The binder covers a mostly helical surface of an anti-sigma factor antagonist from a Bacillota bacterium, where hydrophobic side chains and small residues lie among charged ones. It is a 79-residue minibinder that meets this surface with two helices. All the structures and outcomes described here come from computer prediction, and none has been measured in an experiment.

Target sequence: MDIAIRRKRNALIVSLDGELDLATAAEVKERVDAALAANAKVNHLIWDLEKVGFIDSSGLAVLLGRYKEIQARSGKVIALRALEPVRRVLTMAGMERIMQFADTEEQALAQIGGKR

Starting binder sequence: SDERERREREARERRENRRLIRELKRSLRPKKRYLIRQRERADDGEREEIEEEIDNIDELLDILDEQEEQIEREEAAAQ

Computed backbone of the complex, before any changes:
């Protein structure tokens, strides 16, 4: 699993390349938690899922756990470029209750307010 | 193309979605049981992290239950 993390304004953008499952969930959790801890002024989280081909229940738990941290910061979570079959898993697992979907980075940034 | 094909496609999708939800729930319960056992052996710092993981699983299970109930309501309405 390749994980790239960058910050844009008050959002953390996490790009994942691979499968988000039992084998990779712990690394994703640790990397994102460290980035959020190092960036107390980040309020929002954007999951760039374009290169994620599969998510299982371990992956869903990671997404939910990071949503709780962002909610505590009064922010929003965006799923960017979630493609099939990942989009179907997210929708059926009710993830639209805790995150919004976007097709481009510009749309994702607009959904969090687009400031600056 | 027509109404019958749409209804058959939707019914098939509901069955597939219900199966996915049940598979997700089935995989979460053993993970929760494992975490509960690990919590009994954890120190204070480790225990807090484990409790957060258990809470995340419980919330996900609740969401999945609600999604399954919604599918059952849609199935009943389609009959």
């Amino acid at each position: 699993m390749d994980i790239a993390i960058r910050r844009k304004r008050n959002a953390l953008i996490v790009s994942l390349d691979g499968e988000l499952d039992l084998a990779t969930a712990a690394e994703v959790k640790e990397r994102v938690d460290a980035a959020l801890a190092a960036n107390a002024k980040v309020n929002h989280l954007i999951w760039d899922l374009e290169k994620v081909g599969f998510i299982d229940s371990s992956g869903l738990a990671v997404l939910l756990g990071r949503y709780k941290e962002i909610q505590a910061r009064s922010g929003k979570v965006i799923a960017l470029r979630a493609l099939e079959p990942v989009r179907r898993v997210l929708t059926m697992a009710g993830m639209e209750r805790i995150m919004q979907f976007a097709d481009t980075e510009e749309q994702a940034l607009a959904q969090i307010g687009g400031k600056r | 193309s027509d109404e019958r094909e749409r209804r058959e496609r939707e019914a098939r999708e509901r069955r597939e979605n219900r199966r996915l939800i049940r598979e997700l729930k089935r995989s979460l319960r053993p993970k929760k049981r494992y975490l509960i056992r690990q919590r009994e052996r954890a120190d204070d710092g480790e225990r807090e992290e484990i409790e957060e993981e258990i809470d995340n699983i419980d919330e996900l299970l609740d969401i999945l239950d609600e999604q399954e109930e919604q599918i059952e309501r849609e199935e009943a309405a389609a009959q």

On the binder's first helix, L20 rests on target V89 and M92, and L24 on target S57 and L60. On its second helix, L60 meets the target's own L60, L64 touches target A93, and E59 and E66 form salt bridges with target K68 and R97. Each candidate makes substitutions in the current lead, initially this starting design, and is compared with it. Substituted positions always belong to the binder.

The first candidate combines N to D at position 17, L to V at 24, L to P at 28 and E to D at 66. The predicted effect on binding is a reduction. Binder D17 gains a salt bridge with target R88, and V24 trades target L60 for F54, D56 and V89. However, the shorter D66 no longer holds target R97, and binder S27 and Q67 lose hydrogen bonds. P28 still touches target S57, though proline may strain the helix. New contacts alone do not make a better design.

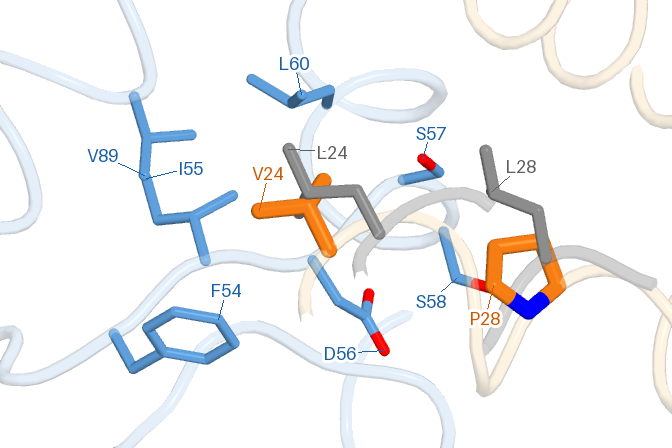
L to V at 24 and L to P at 28 near target F54, S57 and V89, with the old binder laid onto the new pose, old side chains gray, new ones orange and target residues blue. In every panel, a dashed line is a polar contact in that particular model; only those that persist from model to model count as bonds in the text.

Given E to A at position 52 and Q to R at 67, predicted binding stays about level. Position 52 makes no steady contact either way. Binder Q67 hydrogen-bonds to target R97 and the backbone of target M92. R67 keeps the backbone bond, adds one to target T91 and pairs with target E96, but it also brings its positive charge close to target R97, which may offset the gain. The lead is unchanged.

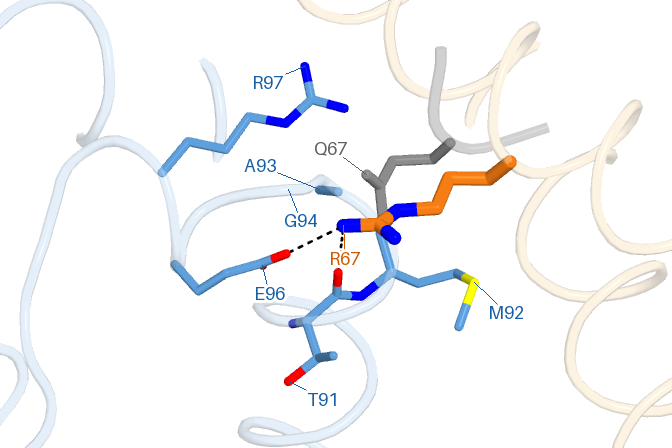
Q to R at 67 beside target T91, M92, E96 and R97.

Next come L to K at position 24, K to R at 31, D to E at 55 and L to D at 60. In silico, this looks like a large downgrade, with no reliable placement on the target. Binder L24 and L60 both lie against target L60, and putting charges against that hydrocarbon side chain is probably more costly than the two conservative swaps.

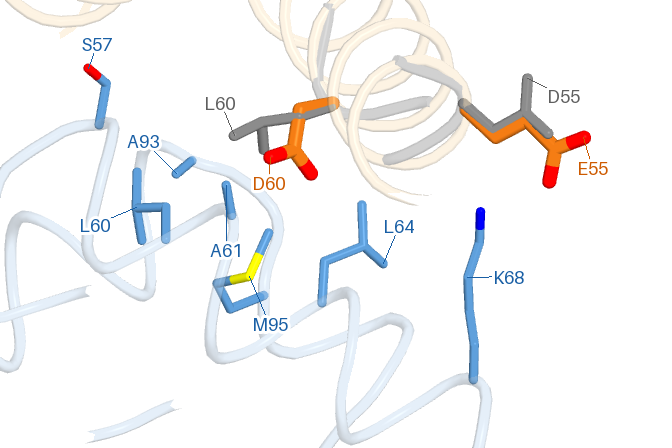
L to D at 60 and D to E at 55 near target L60 and K68, laid onto the earlier pose.

Together, L to M at position 24 and L to Y at 28 severely compromise predicted affinity. Both leucines sit against target S57. With no trustworthy complex to inspect, one can only infer that flexible methionine or bulky tyrosine fits poorly there, even though both are largely hydrophobic.

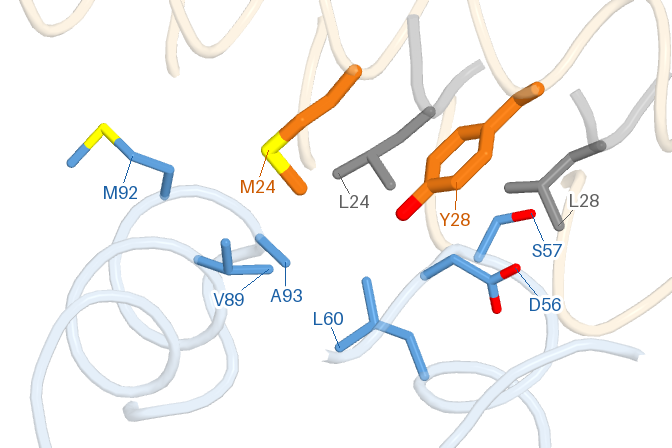
L to M at 24 and L to Y at 28 near target S57, L60 and V89.

Another candidate carries L to A at position 20, I to V at 21, L to V at 60 and L to F at 64. The computed effect is a large reduction in binding, and the pose becomes uncertain. Three side chains shrink, withdrawing surface from around target V89, M92 and L60, while a ring replaces the leucine against target A93. Shape plausibly matters as much as hydrophobicity.

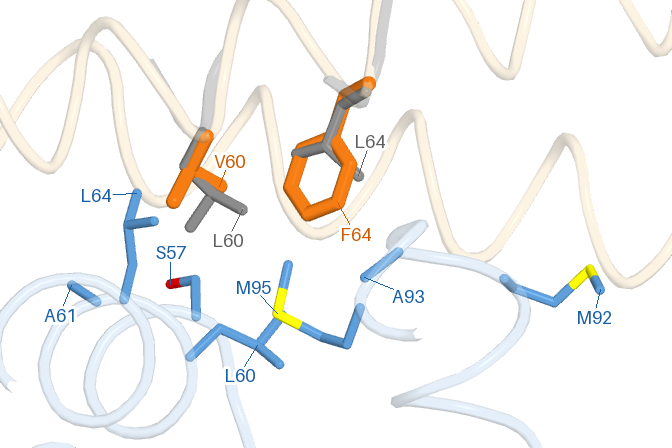
L to V at 60 and L to F at 64 near target L60 and A93, laid onto the earlier pose.

With L to N at position 20 and E to K at 66, predicted binding drops steeply and no dependable pose remains. Asparagine offers a polar amide where leucine covered target V89 and M92. Lysine puts a positive charge where glutamate paired with target R97. Either could account for the loss.

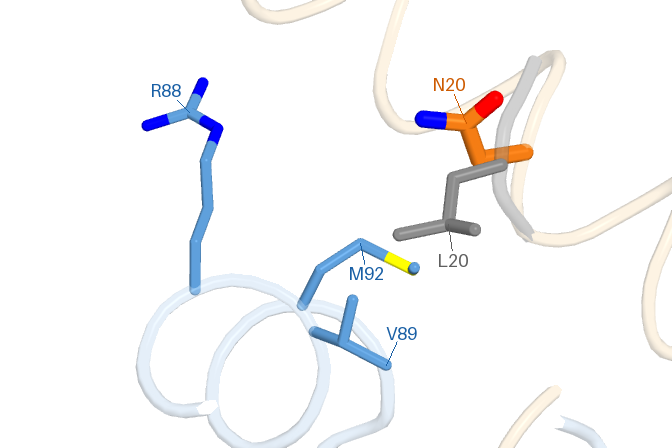
L to N at 20 beside target R88, V89 and M92.

Checked in silico, I to M at position 21 with Q to M at 67 looks like a major downgrade, without a settled binding mode. Binder I21 only grazes target M92. Q67 hydrogen-bonds to target M92 and R97, and methionine, although similar in size, is a poor substitute for its amide.

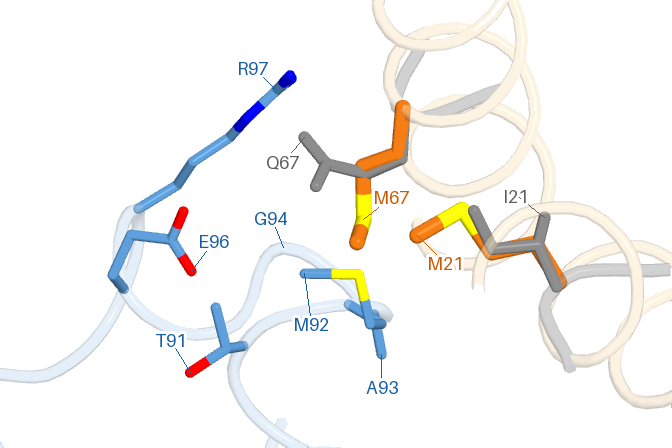
Q to M at 67 and I to M at 21 near target M92 and R97, laid onto the earlier pose.

Changing L to M at positions 20 and 24, N to S at 56 and L to Y at 60 sharply compromises predicted affinity, leaving the placement in doubt. Three leucines that cover target L60, V89 and M92 change shape at once. Serine may also be too short to keep the hydrogen bond from binder N56 to target K68.

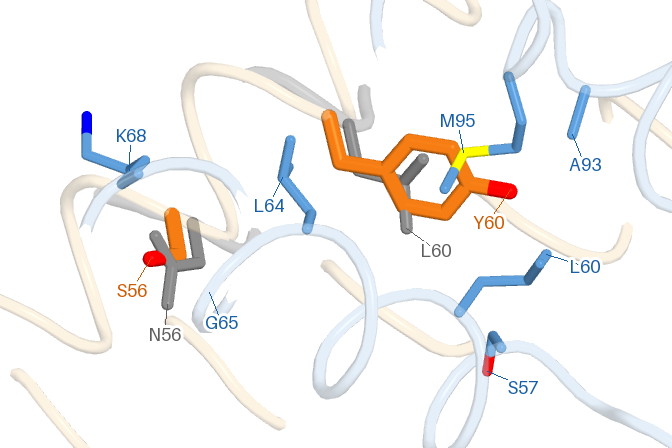
L to Y at 60 and N to S at 56 near target L60, L64 and K68.

The next set is E to D at position 16, K to N at 31, L to I at 64 and Q to F at 67. Its predicted effect on binding is a large reduction, with no credible pose. Phenylalanine cannot make the hydrogen bonds of binder Q67, asparagine may fall short of target S58, which binder K31 reaches, and isoleucine branches differently against target A93. Their contributions cannot be separated.

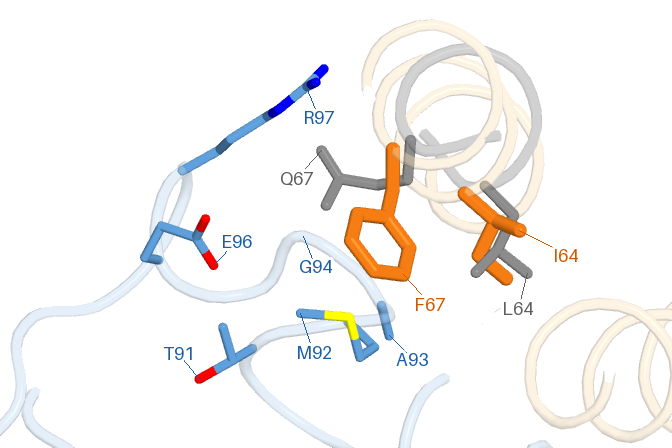
Q to F at 67 and L to I at 64 near target M92, A93 and R97, laid onto the earlier pose.

Given E to Q at position 59 and E to P at 66, modelled binding falls a long way, and the binder finds no clear position. Both charges that pair with target K68 and R97 are removed. Proline also lacks the backbone NH that a helix needs, so the damage may be structural as well as electrostatic.

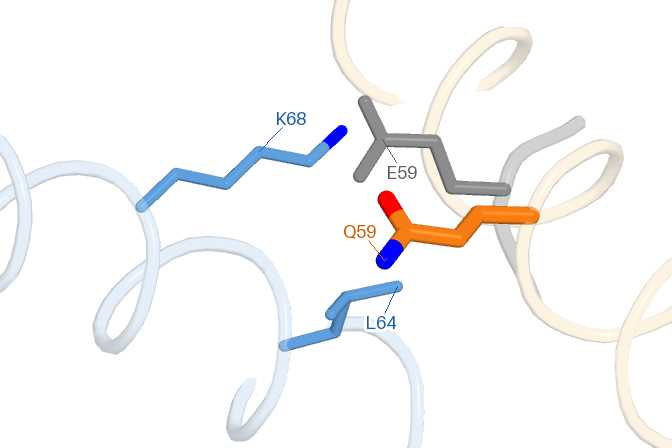
E to Q at 59 beside target L64 and K68.

In silico, D to Q at position 55 with Q to M at 67 looks like a large downgrade, again without a reliable pose. Binder D55 makes only marginal contact with target K68. M67 has now fared badly with two different partner substitutions, which casts suspicion on it, although it is never tested alone.

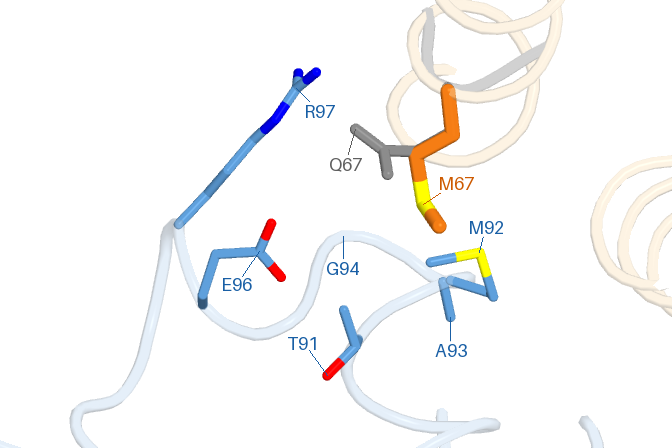
Q to M at 67 near target M92, E96 and R97, laid onto the earlier pose.

Combining R to A at position 9, E to R at 23, S to G at 27 and I to S at 63 boosts predicted affinity. Position 9 has no steady contact, while R23 newly leans on target F54. G27 gives up a hydrogen bond to target S57, and S63 only brushes target G94 and R97, where isoleucine packed. Binder Q67 also loses its backbone hydrogen bond to target M92.

In return, binder E16 forms a salt bridge with target R88, L20 packs against that arginine, and I21 settles on target M92. Smaller side chains may let the helices seat better, but no single substitution can take the credit. All four pass into the new lead.

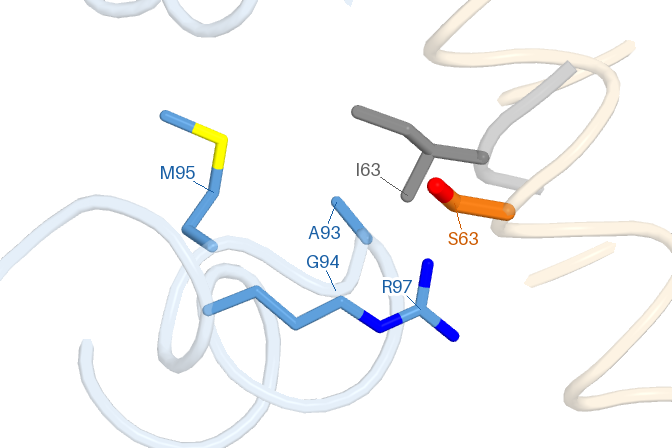
I to S at 63 beside target A93, G94 and R97.

On this lead, L to H at position 24 with G to T at 27 strongly compromises predicted affinity, and the pose is no longer dependable. Binder L24 now nestles among target D56, S57, L60 and V89, where a polar ring probably fits badly. Threonine also restores bulk beside target S57.

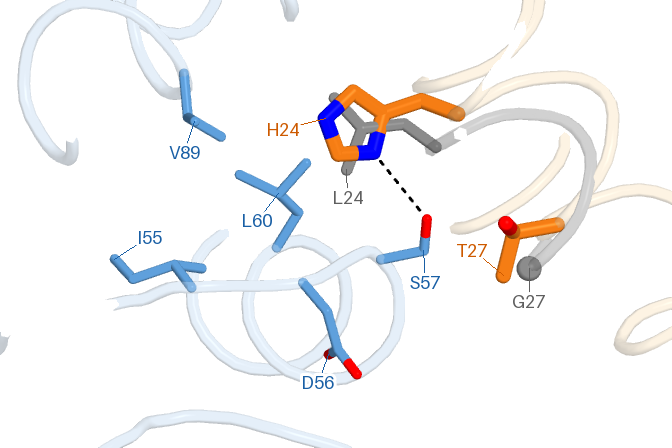
L to H at 24 and G to T at 27 near target D56, S57, L60 and V89.

With G to L at position 27, E to R at 49, D to E at 55 and L to Q at 60, predicted binding drops heavily and no convincing complex forms. Arginine reverses the charge that pairs with target K29. Glutamine brings a polar group to target L60, A61 and L64, and leucine may crowd target S57.

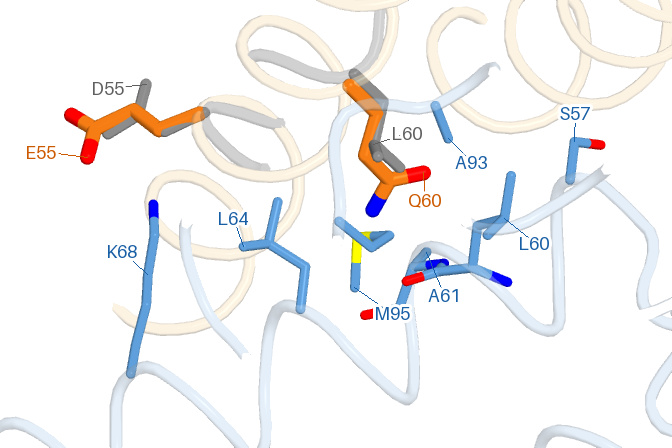
L to Q at 60 and D to E at 55 near target L60, A61 and K68, laid onto the earlier pose.

A further candidate makes I to Q at position 21, E to R at 59, L to M at 64 and Q to K at 67. In silico, it looks like a downgrade. Binder Q21 hydrogen-bonds to the backbone of target M92, M64 still covers target A93, and K67 pairs with target E96. However, R59 loses the salt bridge to target K68, which binder D55 takes over, and binder R23 and N56 lose packing on target F54 and K68. The charge reversal at 59 is a plausible cause, though not an isolated one.

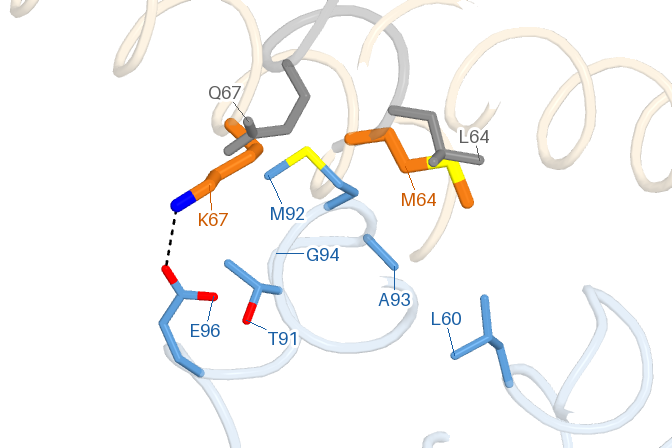
Q to K at 67 and L to M at 64 near target M92, A93 and E96.

Changing R to K at position 23, L to S at 24, L to Q at 64 and Q to F at 67 greatly compromises predicted affinity, leaving no trustworthy pose. The leucines against target L60, V89 and A93 turn polar, probably weakening the hold of both helices. F67 also appears in an earlier steep loss.

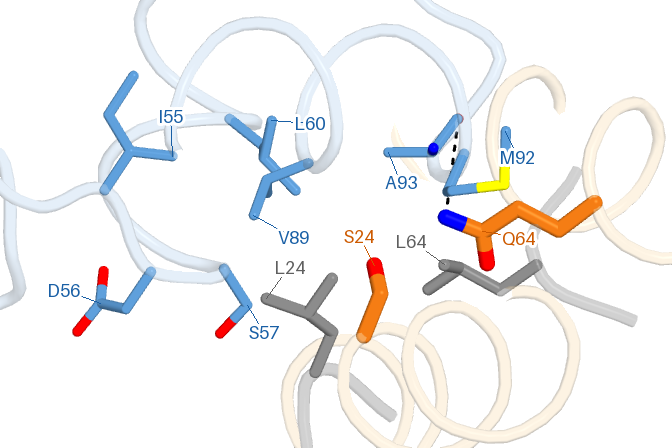
L to S at 24 and L to Q at 64 near target L60, V89 and A93.

For Q to R at position 67 with I to L at 71, the predicted effect on binding is an improvement. In the current lead, Q67 merely packs against target M92. Arginine keeps that contact and adds a hydrogen bond to the backbone of target T91 and a salt bridge with target E96, while L71 just grazes target M92. Unlike in the earlier R67 candidate, no close approach to target R97 appears. That may explain the different outcome, although the background and partner substitution also differ. Both substitutions are kept.

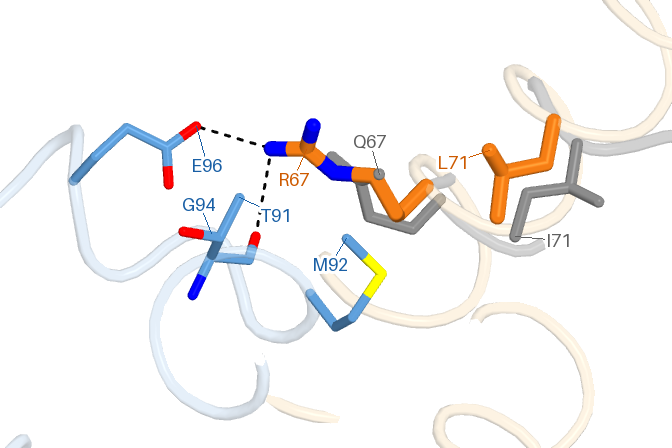
Q to R at 67 and I to L at 71 near target T91, M92 and E96.

Given D to S at position 2 and K to M at 31, predicted binding rises. Position 2 has no steady contact before or after. Binder K31 has by now lost its hold on target S58, whereas methionine packs against target S57 and S58, and the backbone of binder L24 gains a hydrogen bond to target S57. Replacing an idle charge with a side chain that packs is the likelier explanation. Both substitutions are carried forward.

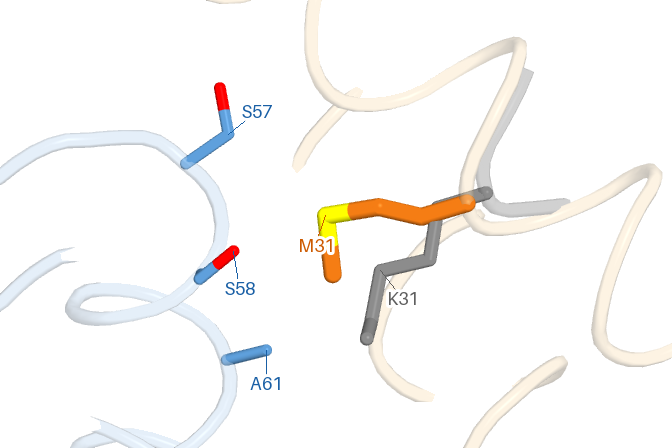
K to M at 31 beside target S57, S58 and A61.

This candidate is the best overall, predicted to bind far better than the start and with a confidently modelled interface. It carries S2, A9, R23, G27, M31, S63, R67 and L71.

Final binder sequence: SSERERREAEARERRENRRLIRRLKRGLRPMKRYLIRQRERADDGEREEIEEEIDNIDELLDSLDEREEQLEREEAAAQ

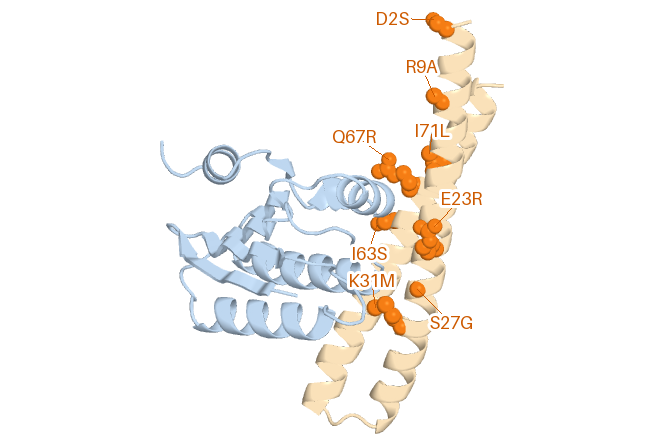
The final complex, with the target pale blue, the binder pale orange and side chains that differ from the start as orange spheres.

Against this target, the predictions favor a leucine core. Binder L20 covers target R88, V89 and M92, L24 covers target D56, L60 and V89, and L60 covers target L60, A61 and L64. Binder L28 and L64 extend the patch to target S57 and A93. Every candidate that replaces one of these leucines fares worse, though always with other substitutions present. Beside the core, the favored design has small residues at 27 and 63, isoleucine at 21 against target M92, and methionine at 31 against target S57 and S58.

Around the rim, the predictions favor complementary charges: binder glutamates at 16, 49, 59 and 66 for target R88, K29, K68 and R97, and arginine at 67 for target E96 and the backbone of target T91. They argue against polar or aromatic replacements in the core, proline in the contacting helices, removal or reversal of those paired negative charges, and methionine or phenylalanine at binder position 67.